# A Minibinder for an EAL Domain-Containing Protein

The target is an EAL domain-containing protein from Clostridium perfringens.

Target sequence: MFYIYCYKKFFSDIDSIPKDKISNISINITASEVEDAYFKLWINNLFVNREWCIEKFEFEINEKCKIKNKERFLDGLIFLKSSGFKISLDDLEKDFNTIDMIYKYPFDKIKIDKSLLIKYKNKPKYLKTLFHKIHSLDMLVVVEGVEDKFTFEFVKNINCDIVQGFYFSMPEPFNKF

Starting binder: MPLSFTYRLRPVYVRRGGEMEPAVSLEITMRDDDDGESFSFTITLTGDDRDVLLAFARERRRR

Predicted complex (target, then binder):
Amino acid sequence: MFYIYCYKKFFSDIDSIPKDKISNISINITASEVEDAYFKLWINNLFVNREWCIEKFEFEINEKCKIKNKERFLDGLIFLKSSGFKISLDDLEKDFNTIDMIYKYPFDKIKIDKSLLIKYKNKPKYLKTLFHKIHSLDMLVVVEGVEDKFTFEFVKNINCDIVQGFYFSMPEPFNKF
Amino acid sequence: MPLSFTYRLRPVYVRRGGEMEPAVSLEITMRDDDDGESFSFTITLTGDDRDVLLAFARERRRR
């Protein structure tokens, strides 16, 4: 199965990086994977006998994924949290229902794209209030796609916790196989 | 199954106290060439030592 192979390959590969140099490992998953009846077994099997600090692992859930069974989705998230994993909501920018998700589900980080900053550029108090609200829920704010110093300083001044995604790029590695 | 790998190095800045400290991350995307299914993993280091991540990516390309 494709994703079982990808996870096995990933764990084999990351063992070559000194664990003390790694602050975070994030993995994208979908709502349907979290809702899957075998989700808990699959997670347990992937992490059995591993000496990694589980708190360094984070599952990123894209807000665009359709949740089919809210109870099963919440149960899967609670399982991840109780196991010691971190959970983030990715790509908070396009759906008013996404803001309601931060109140309903136990996220550790909320990841905001630069496009939300652009949408509210004339309402900076809204953005400051949003960041404060996220923090009041004991969640961290991540801003992605920051490409210029003005935007960097703006999000820094409204207490963004993590900024990602500009100043360097590298060519894509060429494929093998 | 034929797989494609892509590697993207990204700057990261993390708040520690009142300061934003530089770090670095590497995104690895594995794609099944037959059906386009993909998985992405991101490794973020505690500091901005991008040479560690570059060496990691280069080693994987040679294998």

All structures and outcomes here are computed predictions, and none has been tested by experiment.

## The strands that pair with the target

Binder Thr42, in the third strand, makes a backbone hydrogen bond with target Ser26. What does p.Thr42Asn do to the interaction?

Prediction: Nothing notable; the interaction holds. Asn42 makes the same bond, which probably tolerates the swap because it uses only main-chain atoms. The starting binder remains the best design so far.

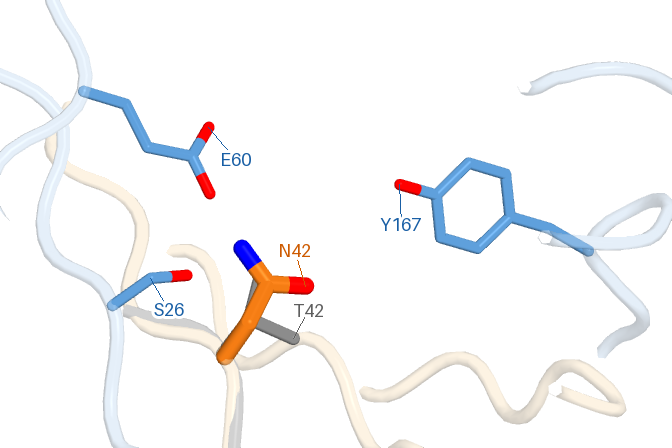
The p.Thr42Asn site, with the old side chain in gray, the new one in orange, and target Ser26, Glu60 and Tyr167 in blue. Each close-up shows one of several predicted models, with close polar atoms joined by dashes; the text follows the consensus of the predictions, so the two can differ.

Binder Arg10, in the first strand, only grazes target Gln164 and Gly165. Will the target be bound less tightly after p.Arg10Lys?

Prediction: No, more tightly. Lys10 keeps the positive charge and brushes target Gly165 and Phe166, while elsewhere binder Ile28 settles against target Phe10. The faint local contacts do not explain the gain. This mutation is carried forward.

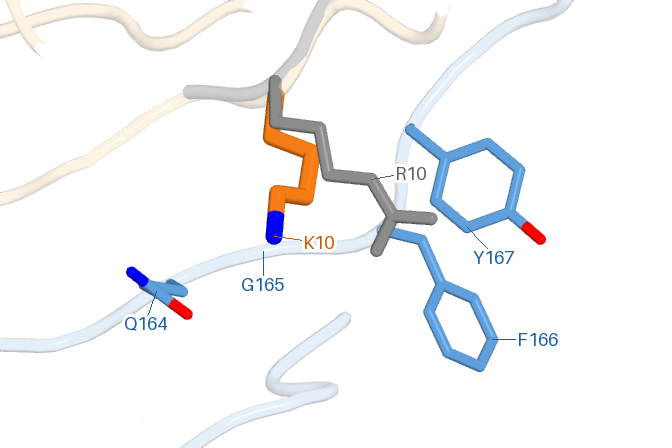
The p.Arg10Lys site beside target Gln164, Gly165, Phe166 and Tyr167.

In the binder's third strand, Glu37 rests on target Phe2, and Leu45 on target Lys21 and Ile22. Are p.Glu37Asp and p.Leu45Trp together likely to harm binding?

Prediction: Yes, likely very harmful. Asp37 still meets Phe2, and Trp45 extends its reach to target Ile17 and Pro18. However, target Lys21 loses its salt bridge to binder Asp49 and its backbone hydrogen bond to binder Thr46. The bulky indole may crowd this corner, though neither mutation is tested alone. Both are dropped.

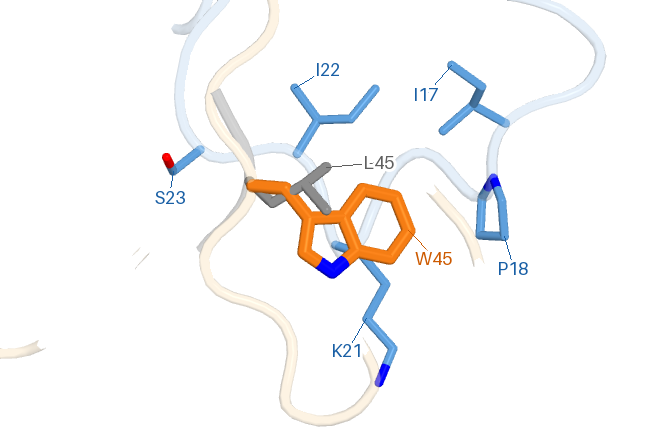
The p.Leu45Trp site with target Ile17, Pro18, Lys21, Ile22 and Ser23.

## The helix, sheet and amino terminus

Phe56, on the binder's helix, lies against target Asp13 and Ile17. Does binding rise after p.Phe56Arg?

Prediction: No, it falls sharply. Arg56 leaves both partners and only skims target Lys176. The salt bridge from binder Asp49 to target Lys21 goes, as does the hydrogen bond from binder Arg60 to the Asp13 backbone. A flexible, charged side chain probably cannot seat the helix as the nonpolar ring does, so Phe56 stays.

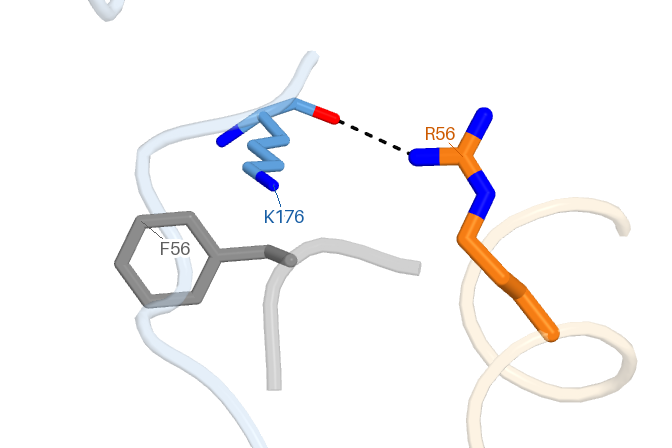
The p.Phe56Arg site and target Lys176, with the old binder laid onto the new pose.

Binder Pro11, in the first strand, sits against target Gly165 and shares a backbone hydrogen bond with it. How would p.Pro11Met change engagement with the target?

Prediction: It leaves engagement essentially unchanged. Met11 preserves the bond and leans on target Phe168, suggesting that the pairing does not require proline's rigid ring. The mutation is not adopted.

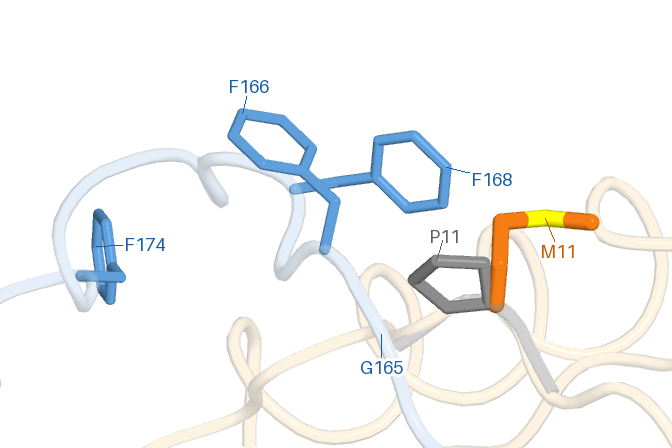
The p.Pro11Met site with target Gly165, Phe166, Phe168 and Phe174.

Binder Ile28, in the second strand, touches target Phe10, while Thr44, in the third, pairs with the backbone of target Ser23 and Asn24. What do p.Ile28Leu and p.Thr44Ser do to the interaction?

Prediction: They loosen it greatly. Ser44 keeps the hydrogen bonds and rests against Asn24, but Leu28 finds no lasting target contact. Both mutations remove beta-branching, which generally favors strands, so a less stable sheet could add to the loss at Phe10. Their effects cannot be separated, and neither is kept.

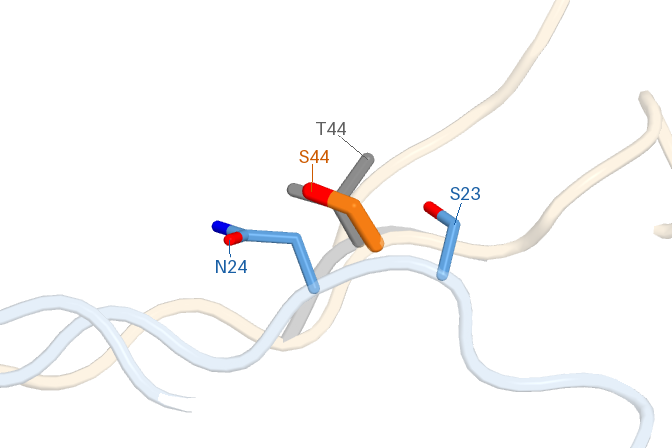
The p.Thr44Ser site alongside target Ser23 and Asn24.

Met1, at the binder's amino terminus, contacts target Phe2 and Tyr5; Arg50, on its helix, has no consistent target partner in the best design so far. Will the target be bound less tightly after p.Met1Phe and p.Arg50Met?

Prediction: Yes, far less tightly. Phe1 keeps the same neighbors and Met50 reaches target Met170, while binder Arg60 loses a hydrogen bond to target Ser16. These modest shifts do not account for so large a decline. The mutant is discarded.

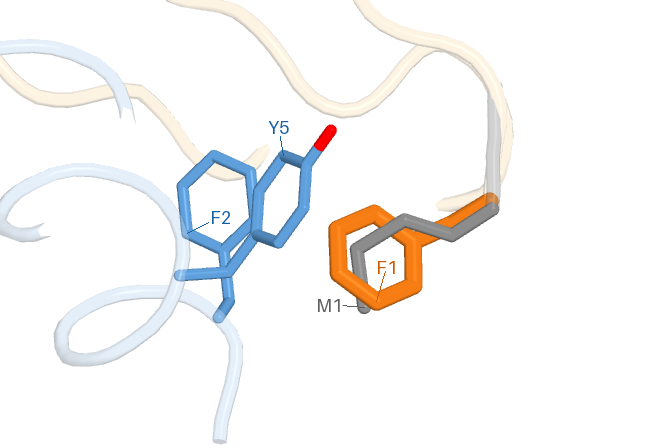
The p.Met1Phe site with target Phe2 and Tyr5.

## Around the target's amino-terminal helix

Binder Phe41, in the third strand, nestles among target Cys6, Tyr7, Phe10 and Ile27. Is p.Phe41Met likely to be harmful to binding?

Prediction: Yes, likely harmful. Met41 loses Cys6 while retaining the others, and binder Arg60 gives up hydrogen bonds to target Asp13 and Ser16. Methionine is nonpolar too, but probably fills this pocket less well than a flat phenyl ring. Phe41 stays.

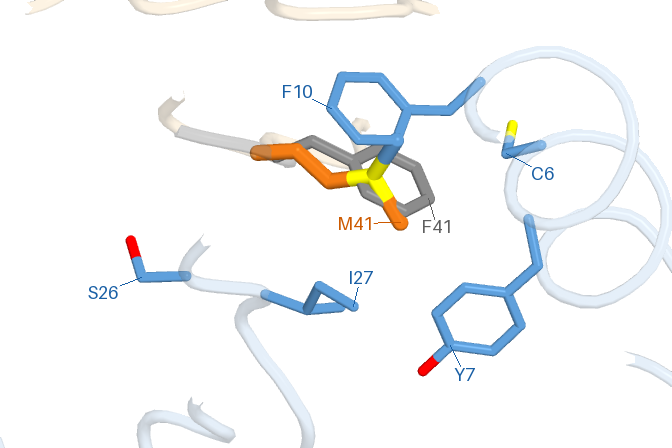
The p.Phe41Met site among target Cys6, Tyr7, Phe10 and Ile27.

On the same strand, binder Phe39 covers target Tyr3, Cys6, Tyr7 and Ile27. Does binding rise after p.Phe39Ser?

Prediction: No, it stays flat. Ser39 retains only Cys6, so a ring with many neighbors can apparently be dispensable. Binder Arg60 loses the same hydrogen bonds as in the previous mutant, suggesting that those losses alone did not cause that decline. The best design so far is unchanged.

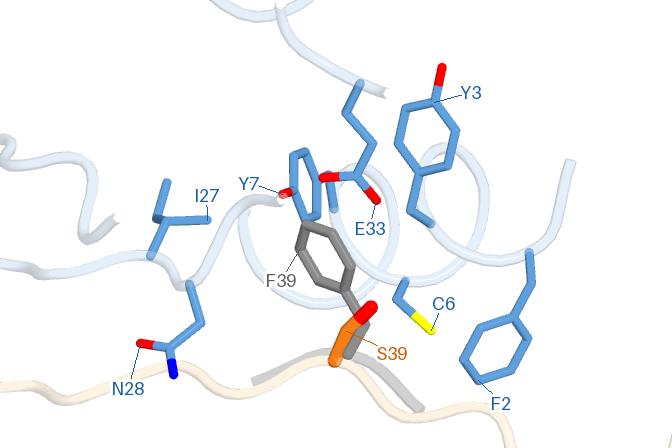
The p.Phe39Ser site with target Tyr3, Cys6, Tyr7 and Ile27.

Also in the third strand, binder Ser38 grazes target Phe2, and Leu45 lies on target Lys21 and Ile22. How would p.Ser38Ala with p.Leu45Ala change engagement?

Prediction: They strengthen engagement. Both alanines make only light contact, Ala38 with target Phe2 and Ala45 with target Lys21 and Ser23. Binder Ser40 and Thr46 lose backbone hydrogen bonds, but the binder's amino-terminal end resettles: Met1 hydrogen-bonds through its backbone to target Tyr5, Leu3 reaches target Lys9, and Phe5 shifts from Lys9 to target Asp13.

Less bulk at position 45 may allow a better overall fit, consistent with the tryptophan mutant, although neither alanine can be credited alone. Both are carried forward.

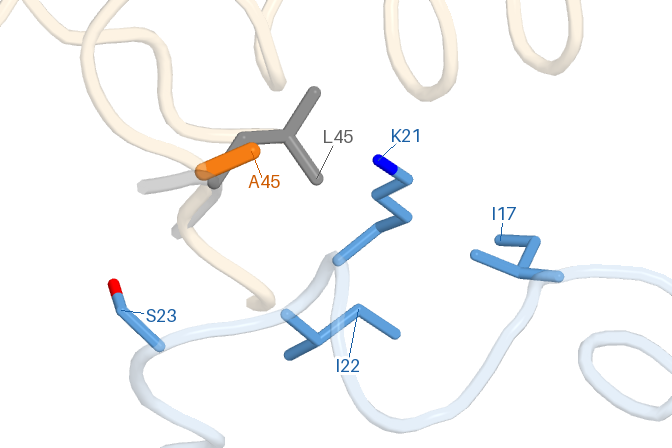
The p.Leu45Ala site with target Ile17, Lys21, Ile22 and Ser23.

Binder Phe5, in the first strand, now rests against target Asp13. What does p.Phe5Tyr do to the interaction?

Prediction: Nothing notable; it holds. The new tyrosine only brushes target Lys9 and Asp13. Binder Tyr7 loses its hydrogen bond to Asp13, while binder Arg60 gains contact with that aspartate, perhaps compensating. Phe5 is retained.

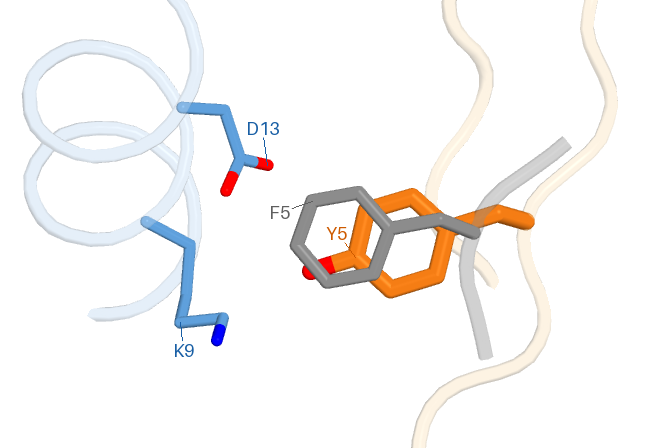
The p.Phe5Tyr site near target Lys9 and Asp13.

## Along the target's carboxy-terminal region

Arg58, on the binder's helix, leans on target Phe177. Will the target be bound less tightly after p.Arg58Ile?

Prediction: No, about equally tightly. Ile58 meets the same ring, suggesting that arginine supplies a hydrocarbon surface here and that its charge matters little. The mutation is not taken up.

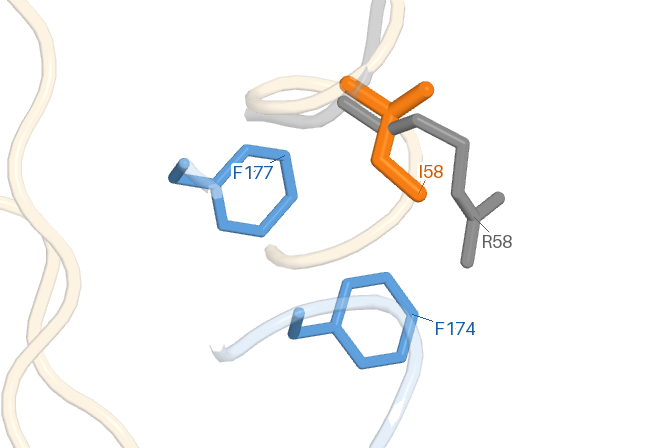
The p.Arg58Ile site with target Phe174 and Phe177.

Binder Tyr13, in the first strand, touches target Phe152 and Phe168 and pairs with the backbone of target Val163. Is p.Tyr13Phe likely to harm binding?

Prediction: No, likely neutral. Phe13 keeps the backbone bond and Phe152, trading Phe168 for target Met170. The hydroxyl appears unnecessary, but removing it brings no advantage, so Tyr13 stays.

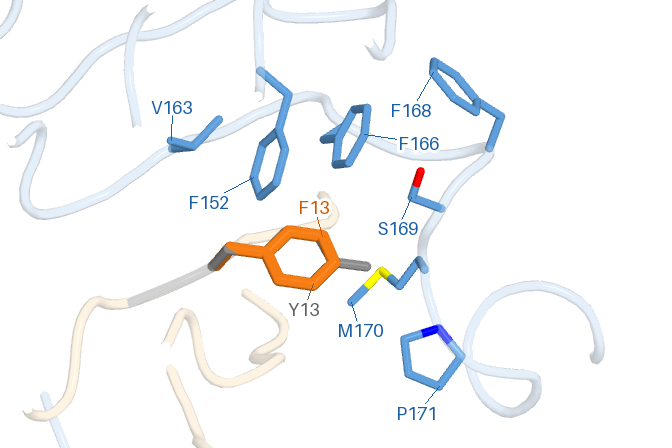
The p.Tyr13Phe site among target Phe152, Val163, Phe168 and Met170.

In the best design so far, Lys10 of the first strand makes only glancing contact with target Met170. Does binding rise after p.Lys10Ile?

Prediction: No, it stays flat. Ile10 skims target Gln164 and Gly165. A positive charge seems optional here, so lysine's earlier advantage over arginine remains unexplained. Lys10 is kept.

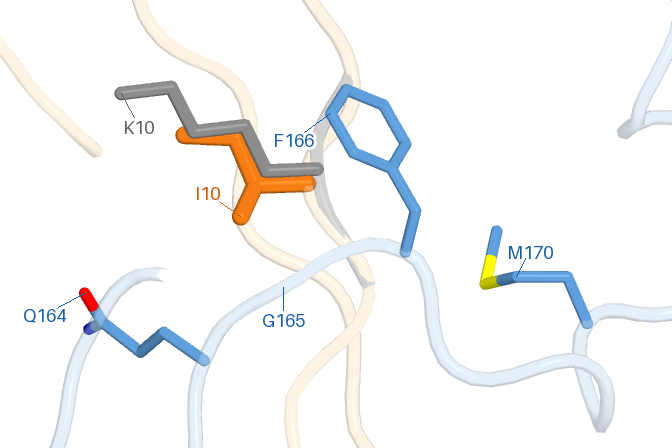
The p.Lys10Ile site with target Gln164, Gly165, Phe166 and Met170.

## The binder's third strand and helix

Binder Phe41 sits among target Cys6, Tyr7, Phe10 and Ile27, while binder Phe56 now covers target Asp13, Ile14 and Ile17. How would p.Phe41Tyr with p.Phe56Leu change engagement?

Prediction: They weaken engagement. Tyr41 gains a hydrogen bond to Asp13 but leaves target Cys6 and Tyr7, and the smaller Leu56 no longer reaches Ile14. The new polar bond may not repay the lost nonpolar contact, though either mutation could be responsible. Both phenylalanines stay.

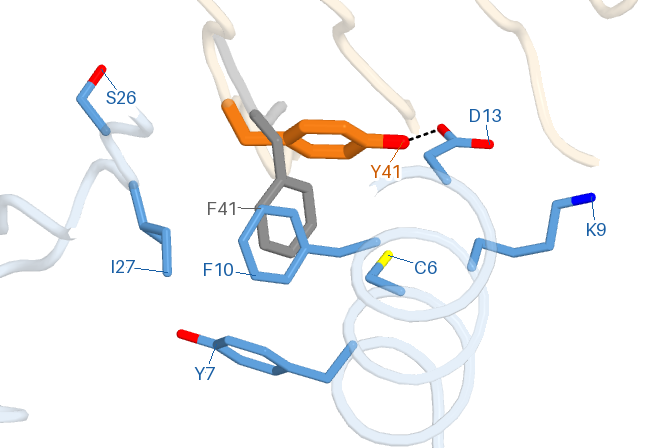
The p.Phe41Tyr site with target Cys6, Tyr7, Phe10, Asp13 and Ile27.

Binder Glu37, early in the third strand, still rests on target Phe2. What does p.Glu37Asn do to the interaction?

Prediction: Very little; the interaction holds. Asn37 also reaches Phe2, as aspartate did earlier, so this contact seems to need neither glutamate's length nor its charge. The mutant is set aside.

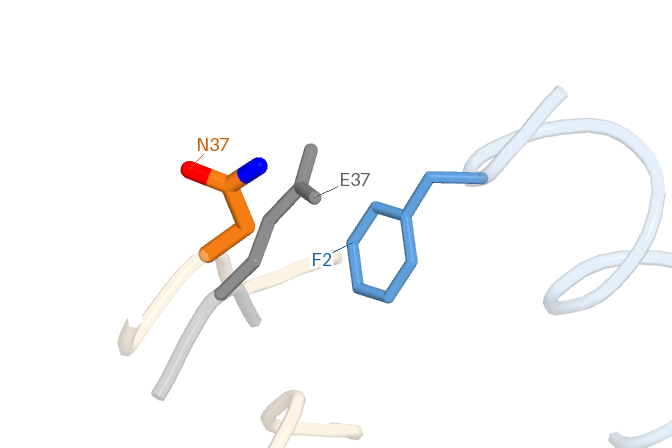
The p.Glu37Asn site beside target Phe2.

Back on the helix, binder Arg58 lies against target Phe177. Will the target be bound less tightly after p.Arg58Leu?

Prediction: No, about as tightly. Leu58 preserves the contact just as isoleucine does, probably because each side chain offers the ring enough nonpolar surface. Arg58 remains.

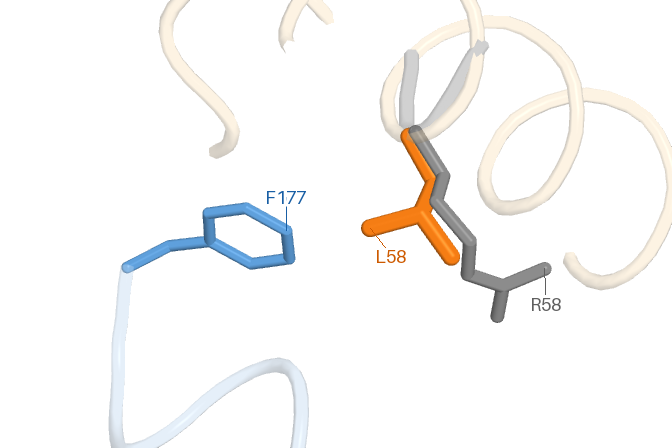
The p.Arg58Leu site beside target Phe177.

## The whole interface

The best design overall carries p.Arg10Lys, p.Ser38Ala and p.Leu45Ala. It is predicted to bind far better than the starting binder, and its interface is modelled with confidence.

Final binder: MPLSFTYRLKPVYVRRGGEMEPAVSLEITMRDDDDGEAFSFTITATGDDRDVLLAFARERRRR

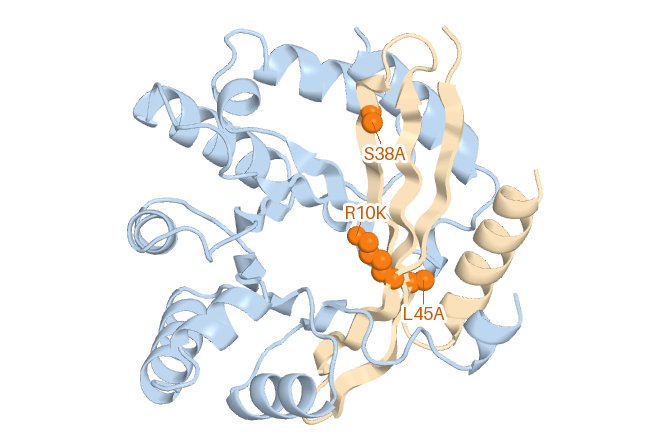
The final complex, with the target in pale blue, the binder in pale orange and the side chains that differ from the start as orange spheres.

What does this target want from a binder? The predictions favor backbone pairing along two edges: binder Pro11, Tyr13 and Arg15 with target Gly165, Val163 and Asp161, and binder Thr42 and Thr44 with target Ser26, Asn24 and Ser23.

Among side chains, they favor phenylalanine at binder position 41, against target Cys6, Tyr7, Phe10 and Ile27, and at position 56, against target Ile14 and Ile17. They also favor keeping the binder's beta-branched Ile28 and Thr44, and placing alanines together at 38 and 45. Lysine fares better than arginine at position 10, where isoleucine later does about as well as lysine. Binder positions 5, 11, 13, 37, 39, 42 and 58 tolerate the replacements tried.

The predictions argue against methionine at 41 and arginine at 56. From paired mutants, and so less certainly, they also discourage a bulky residue at 45, tyrosine at 41 with leucine at 56, and phenylalanine at 1 with methionine at 50. The salt bridge from binder Asp49 to target Lys21 looks worth protecting, since both mutants that lose it are predicted to bind far worse.